Q: A phenylalanine just inside the N terminus of the target, an FHA domain-containing protein from Agromyces, meets both a strand and a helix of this 63-residue minibinder.

The target is: MVFGSGLVGRNPVAQPGEHFDHLVQIADRTLSVSKTHLEFGEHDGILWVADRFSGNGTIVRRPDDGALRCEPGRRYLVPRGSRVELASQFFEVG

The starting binder is: MKRGYLFINTKKGVIPVLFSSEEAASKNKDGSPGVLAFDTDEEVEKALKEAEKRLKEYLKSLQ

Co-folded model of the target and the binder:
Amino acid sequence: MVFGSGLVGRNPVAQPGEHFDHLVQIADRTLSVSKTHLEFGEHDGILWVADRFSGNGTIVRRPDDGALRCEPGRRYLVPRGSRVELASQFFEVG
Amino acid sequence: MKRGYLFINTKKGVIPVLFSSEEAASKNKDGSPGVLAFDTDEEVEKALKEAEKRLKEYLKSLQ
């Protein structure tokens, strides 16, 4: 059974010495999503995301907050109801 | 229209994540399918409940 760590991108690849349970490839014909765009994990049952120095950045929209452009490498909690935007694509945490 | 979900296991429950891309795919570390496509919210809810049951049973087996 795999647990909550992973990479999201157009063709995500872990760096040497890194281990992830999920490698999520998303289709993006505009090439606006970076190959390895963001990382996710969990802390006490709540997901977090961290931008992996993507070309177009990552935006986090929490239920009670406005949009926050992620500082690269910094972890941001994304509780249920959050939306994470990576250029022309996004995912929703439910 | 099909929607792609990743069900993420945590020690406190399963977190469903819905991708905007209709062609999202993932490779789990153990080789199992990651992102699953569903047609209806009812199918998603049933799948989520099954994932939560499997997680609860797994965590109980470690005690």

How are substitutions judged?

A: Structures and effects on binding are all computed, not measured. Each design is compared with the parent sequence, the best so far.

Q: Binder Leu55, in the helix, rests against that phenylalanine, Phe3. Does Leu55→Phe leave binding unchanged?

A: No, predicted binding goes down. The ring reaches target Met1 as well as Phe3, but binder Asn9 loses Met1, suggesting that the extra bulk crowds its neighbour.

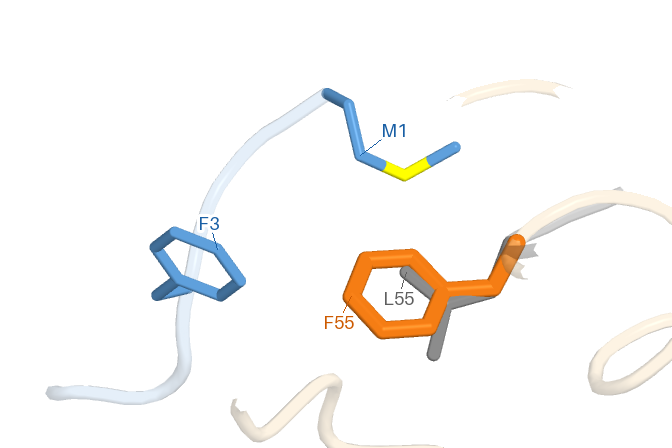
Leu55→Phe beside target Met1 and Phe3, with the old side chain gray, the new orange and target residues blue. Only one of the repeated predictions is pictured each time, with dashes for its possible hydrogen bonds; a bond that most other predictions lack is treated as absent in the text.

Q: Binder Leu18 pairs backbones with target Glu92, while Ser20 hydrogen-bonds to target Gln89 and Phe90. What should Leu18→Arg/Ser20→Gln do to binding?

A: Probably nothing, by the prediction, so the parent sequence stays. Arg18 keeps the pairing. Gln20 lies against Gln89 and Phe90 with less hydrogen bonding, perhaps offset by binder Ile15 reaching target Ile46.

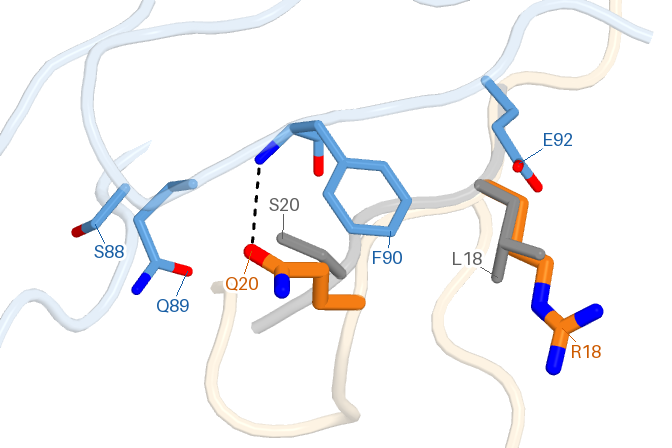
Leu18→Arg/Ser20→Gln with target Gln89, Phe90 and Glu92.

Q: Binder Lys29 touches target Asp21 and bonds to its backbone. Is Lys29→Arg/Arg54→Glu enhancing or reducing, given that Arg54 only grazes target Met1?

A: It is expected to be neither. Arg29 adds a salt bridge to Asp21 and contact with target His19, but an exposed charge pair may gain little over contact with water.

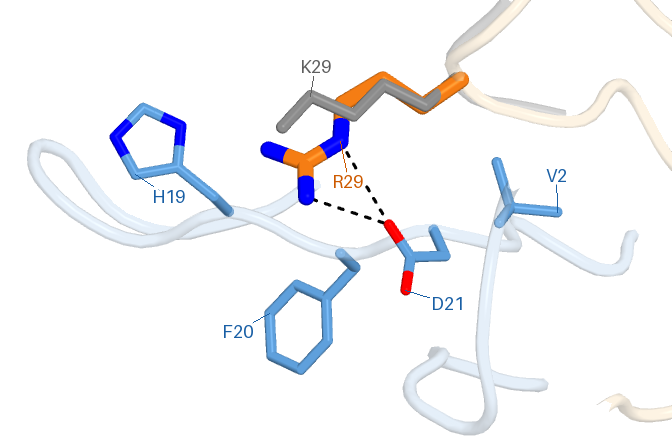
Lys29→Arg near target His19 and Asp21.

Q: Binder Asp30 sits against target Val2, and Leu55 against target Phe3. Does Asp30→His/Leu55→Phe improve affinity?

A: No, predicted affinity drops. His30 leaves Val2, and binder Asn9 loses its hold on the target's N terminus. Phe55 is unfavorable alone, so His30 need not be responsible.

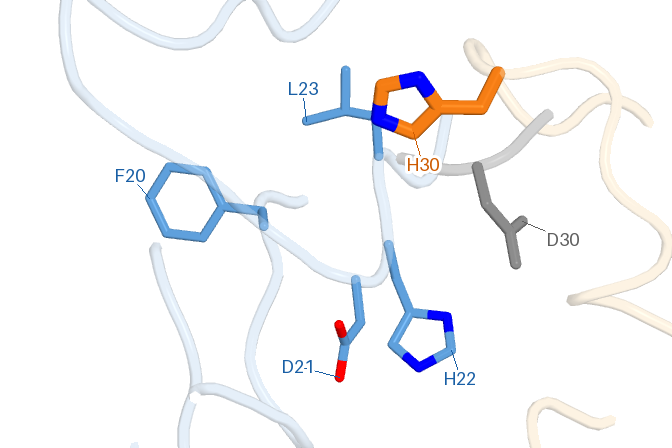
Asp30→His near target Asp21 and His22, with the old binder laid onto the new pose.

Q: Binder Gly4 has no stable target contact, and Ser20 bonds to target Gln89 and Phe90. Would Gly4→Lys/Ser20→Lys mature affinity?

A: Yes, in the model, and this becomes the parent sequence. Lys20 keeps Phe90 but loses Gln89, Lys4 finds no steady partner, and binder Ile15 gains target Ile46. These contacts do not readily explain the gain.

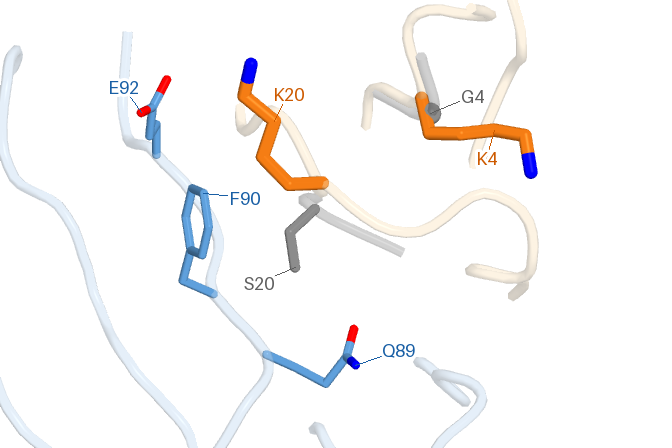
Gly4→Lys/Ser20→Lys with target Gln89, Phe90 and Glu92.

Q: Binder Leu18 and Lys20 pair backbones with target Glu92 and Phe90, respectively. Does Leu18→Ser/Lys20→Trp leave binding unchanged?

A: No, computed binding falls. Ser18 keeps its pairing. Trp20 touches Phe90 and hydrogen-bonds to Glu92, but loses the backbone bond to Phe90, which may loosen the end of the paired strands.

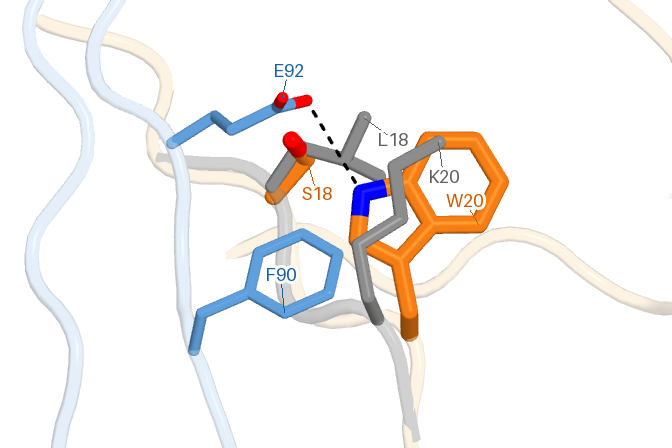
Leu18→Ser/Lys20→Trp beside target Phe90 and Glu92.

Q: With binder Lys20 lying against target Phe90, what would you expect from the reversal Lys20→Ser?

A: Stronger predicted binding, and it is carried forward. Ser20 regains target Gln89, binder Ser21 bonds to target Ala27 and Gln89, and binder Glu23 forms a salt bridge with target Arg29. The small hydroxyl seems to organize this loop. Only Lys4 now differs from the start, so it accounts for the net gain, perhaps by stabilizing the binder's first strand.

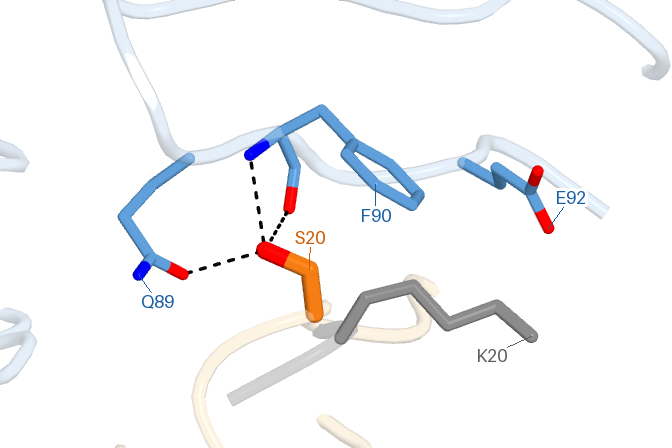
Lys20→Ser with target Gln89, Phe90 and Glu92.

Q: Binder Ala24 brushes target Gln25 and Ile26, and Leu59 brushes target Phe3. Is Ala24→Lys/Leu59→Met affinity-enhancing or affinity-reducing?

A: It is expected to be reducing. Lys24 engages target Gln25 and Ala27, while Met59 stays peripheral. Binder Ser21 and Glu23 both lose Ala27, and Ser21 also loses Ile26, so the loop's rearrangement may cost more than it earns.

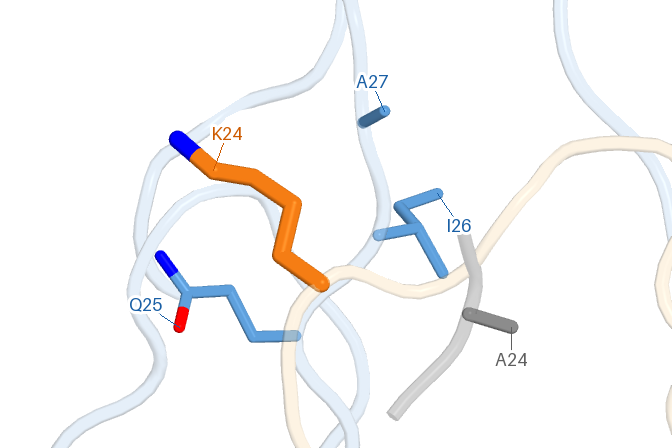
Ala24→Lys by target Gln25, Ile26 and Ala27, with the old binder laid onto the new pose.

Q: Binder Phe19 nestles among target Val24, Ile26 and Phe91, and Ser21 contacts target Ile26, Ala27 and Gln89. Does Phe19→Met/Ser21→Val improve affinity?

A: No, predicted affinity drops sharply. The binder cannot be placed reliably, so its new contacts are unknown. Removing the ring from that hydrophobic patch is a plausible cause, though Val21 may contribute.

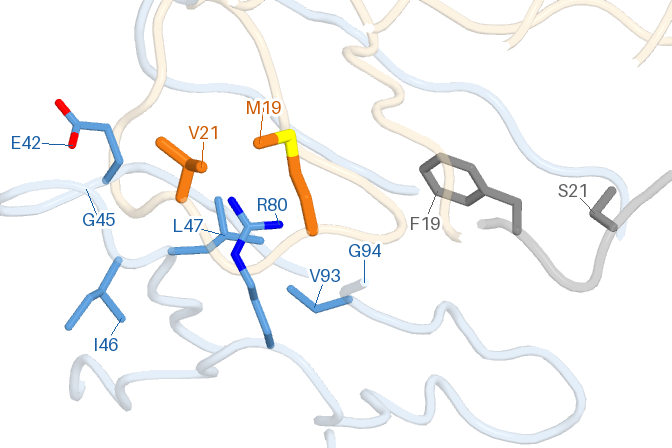
Phe19→Met/Ser21→Val laid onto the earlier pose, with target residues including Ile46, Leu47 and Val93.

Q: Binder Thr10 lies against target Glu42 and Gly45, and Pro16 touches and pairs with target Gly94. Would Thr10→Lys/Pro16→Gln mature affinity?

A: No, it severely erodes modelled affinity, and no trustworthy arrangement emerges. The longer side chains may not fit where the binder's strands approach the target, but their effects cannot be separated.

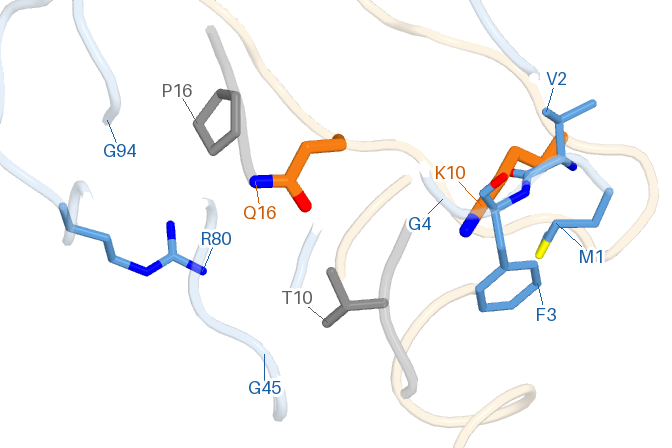
Thr10→Lys/Pro16→Gln laid onto the earlier pose, with target residues including Gly45, Arg80 and Gly94.

Q: Binder Ser21 bonds to target Ala27 and Gln89, and Glu23 pairs with target Arg29. Does Ser21→Gly/Glu23→Tyr leave binding unchanged?

A: Yes, essentially, in the prediction. The serine's bonds and the salt bridge disappear, but Tyr23 covers target Ile26 and Ala27 and bonds to the latter's backbone, which probably compensates.

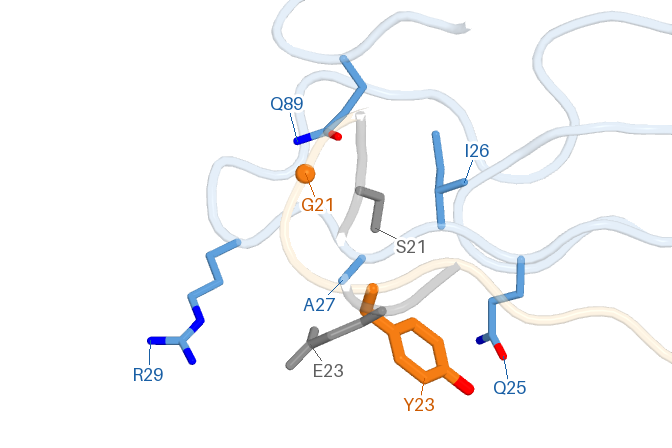
Ser21→Gly/Glu23→Tyr near target Ile26, Ala27, Arg29 and Gln89.

Q: Binder Val14 bonds through its backbone to target Arg80. What should Val14→Ala do?

A: Probably nothing to computed binding. Alanine keeps that bond, although binder Ile15 loses target Ile46. The valine side chain appears dispensable.

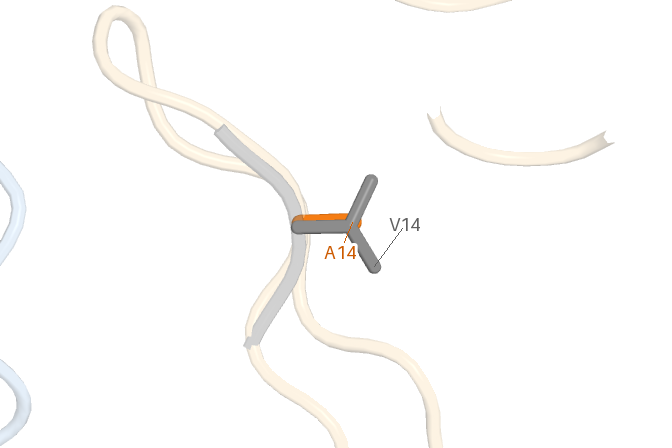
Val14→Ala, with no target residue close enough to draw.

Q: Binder Lys12 touches target Gly45 and forms a salt bridge with Asp44; Ala25 pairs backbones with target Gln25. Is Lys12→Arg/Ala25→Leu enhancing or reducing?

A: Neither is expected. Arg12 adds a bond to the Asp44 backbone, and Leu25 leans on Gln25. Both preserve the existing interactions, which may be all these loop positions need.

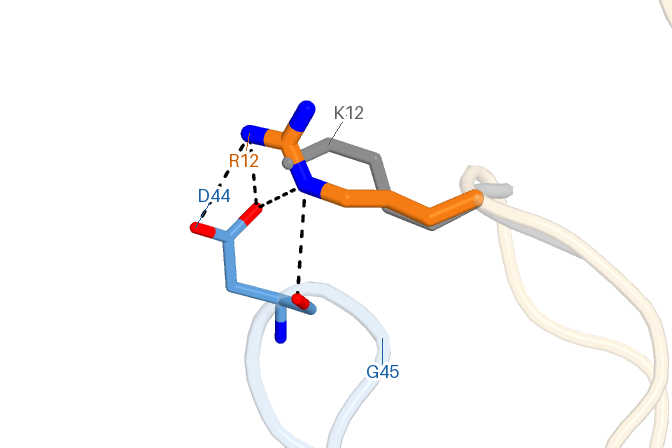
Lys12→Arg beside target Asp44 and Gly45.

Q: Binder Val35 scarcely reaches target Val24. Does Val35→Ile improve affinity?

A: No, predicted affinity is steady. Isoleucine also only skims Val24, so an extra carbon apparently cannot close the gap.

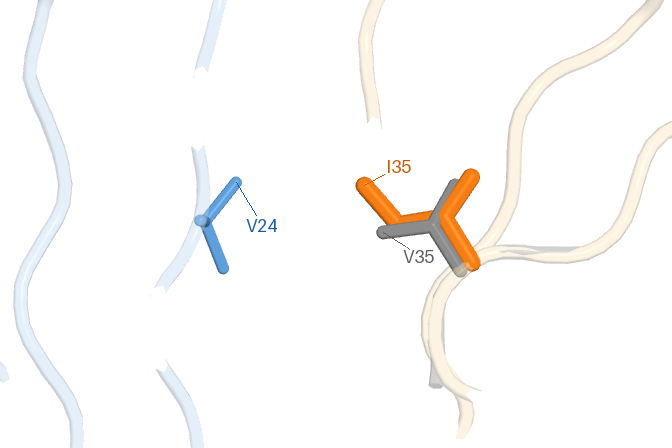
Val35→Ile near target Val24.

Q: Binder Asn9 touches target Met1 and Phe3 and bonds to the Val2 backbone; Pro16 sits on target Gly94. Would Asn9→Pro/Pro16→Ala mature affinity?

A: Yes, modelled affinity rises, giving a new parent sequence. Pro9 fits against Met1, Val2 and Phe3, and Ala16 retains the backbone bond to Gly94. Binder Leu6 and Val35 gain target Phe40 and Val24, while hydrogen bonds to target Asp21 and His22 disappear. A nonpolar ring may suit the greasy N terminus, but either substitution could be responsible.

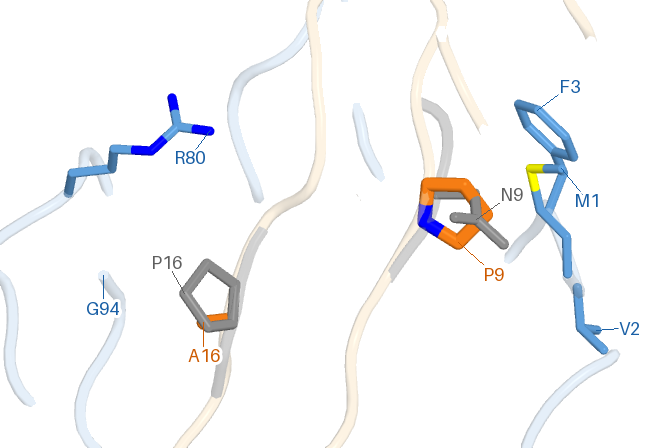
Asn9→Pro/Pro16→Ala with target Met1, Val2, Phe3 and Gly94.

Q: Binder Leu18 pairs with target Glu92, and Ser21 contacts target Ile26, Ala27 and Gln89. Does Leu18→Thr/Ser21→Arg leave binding unchanged?

A: No, predicted binding falls steeply. Thr18 keeps its pairing, but the binder shifts and Arg21 has no stable partner. Binder Ser20 loses bonds to target Gln89 and Phe90, and the salt bridge to target Arg29 breaks. Arginine may be too large here, though Thr18 could share the blame.

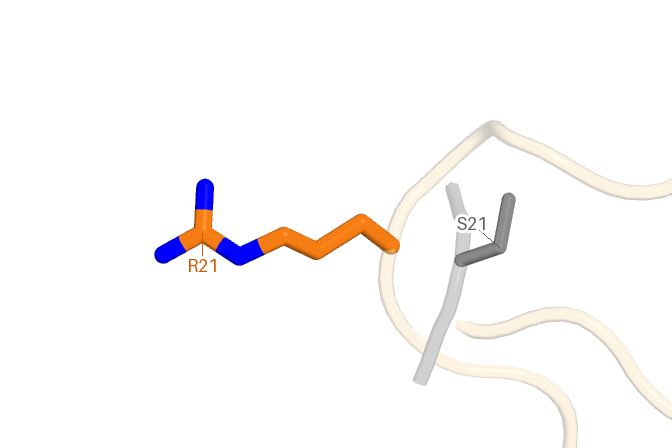
Ser21→Arg with the old binder laid onto the new pose and no target residue close enough to draw.

Q: Which design is best overall?

A: Gly4→Lys/Asn9→Pro/Pro16→Ala, predicted to bind far better than the start, with a confidently modelled interface: MKRKYLFIPTKKGVIAVLFSSEEAASKNKDGSPGVLAFDTDEEVEKALKEAEKRLKEYLKSLQ

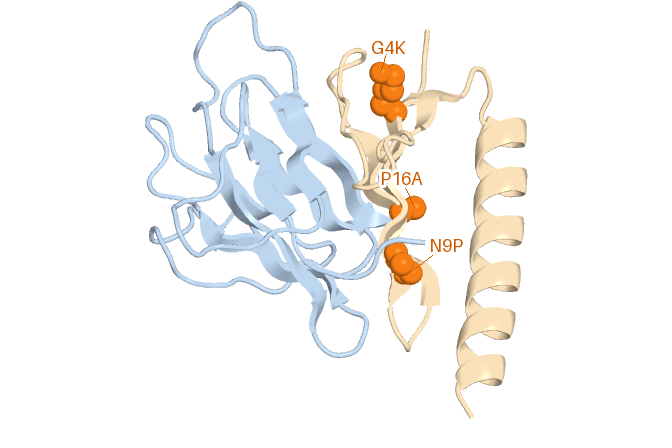
The final complex, with the target pale blue, the binder pale orange and side chains differing from the start as orange spheres.

Q: What does this target want from a binder?

A: The predictions favor backbone pairing from binder positions 16, 18 and 20 to target Gly94, Glu92 and Phe90. Alongside, the best design places hydrophobic Ile15 on target Ile46 and Leu47, and aromatic Phe19 on target Val24, Ile26 and Phe91. Binder Pro9, Leu55 and Tyr58 offer nonpolar surfaces to target Met1 and Phe3.

On the binder, the predictions also favor serine at 20, a small residue at 21 and lysine over glycine at 4. They disfavor phenylalanine at 55 and, on evidence from paired substitutions only, replacing Phe19, enlarging 21 or 24, or putting long side chains at 10 and 16.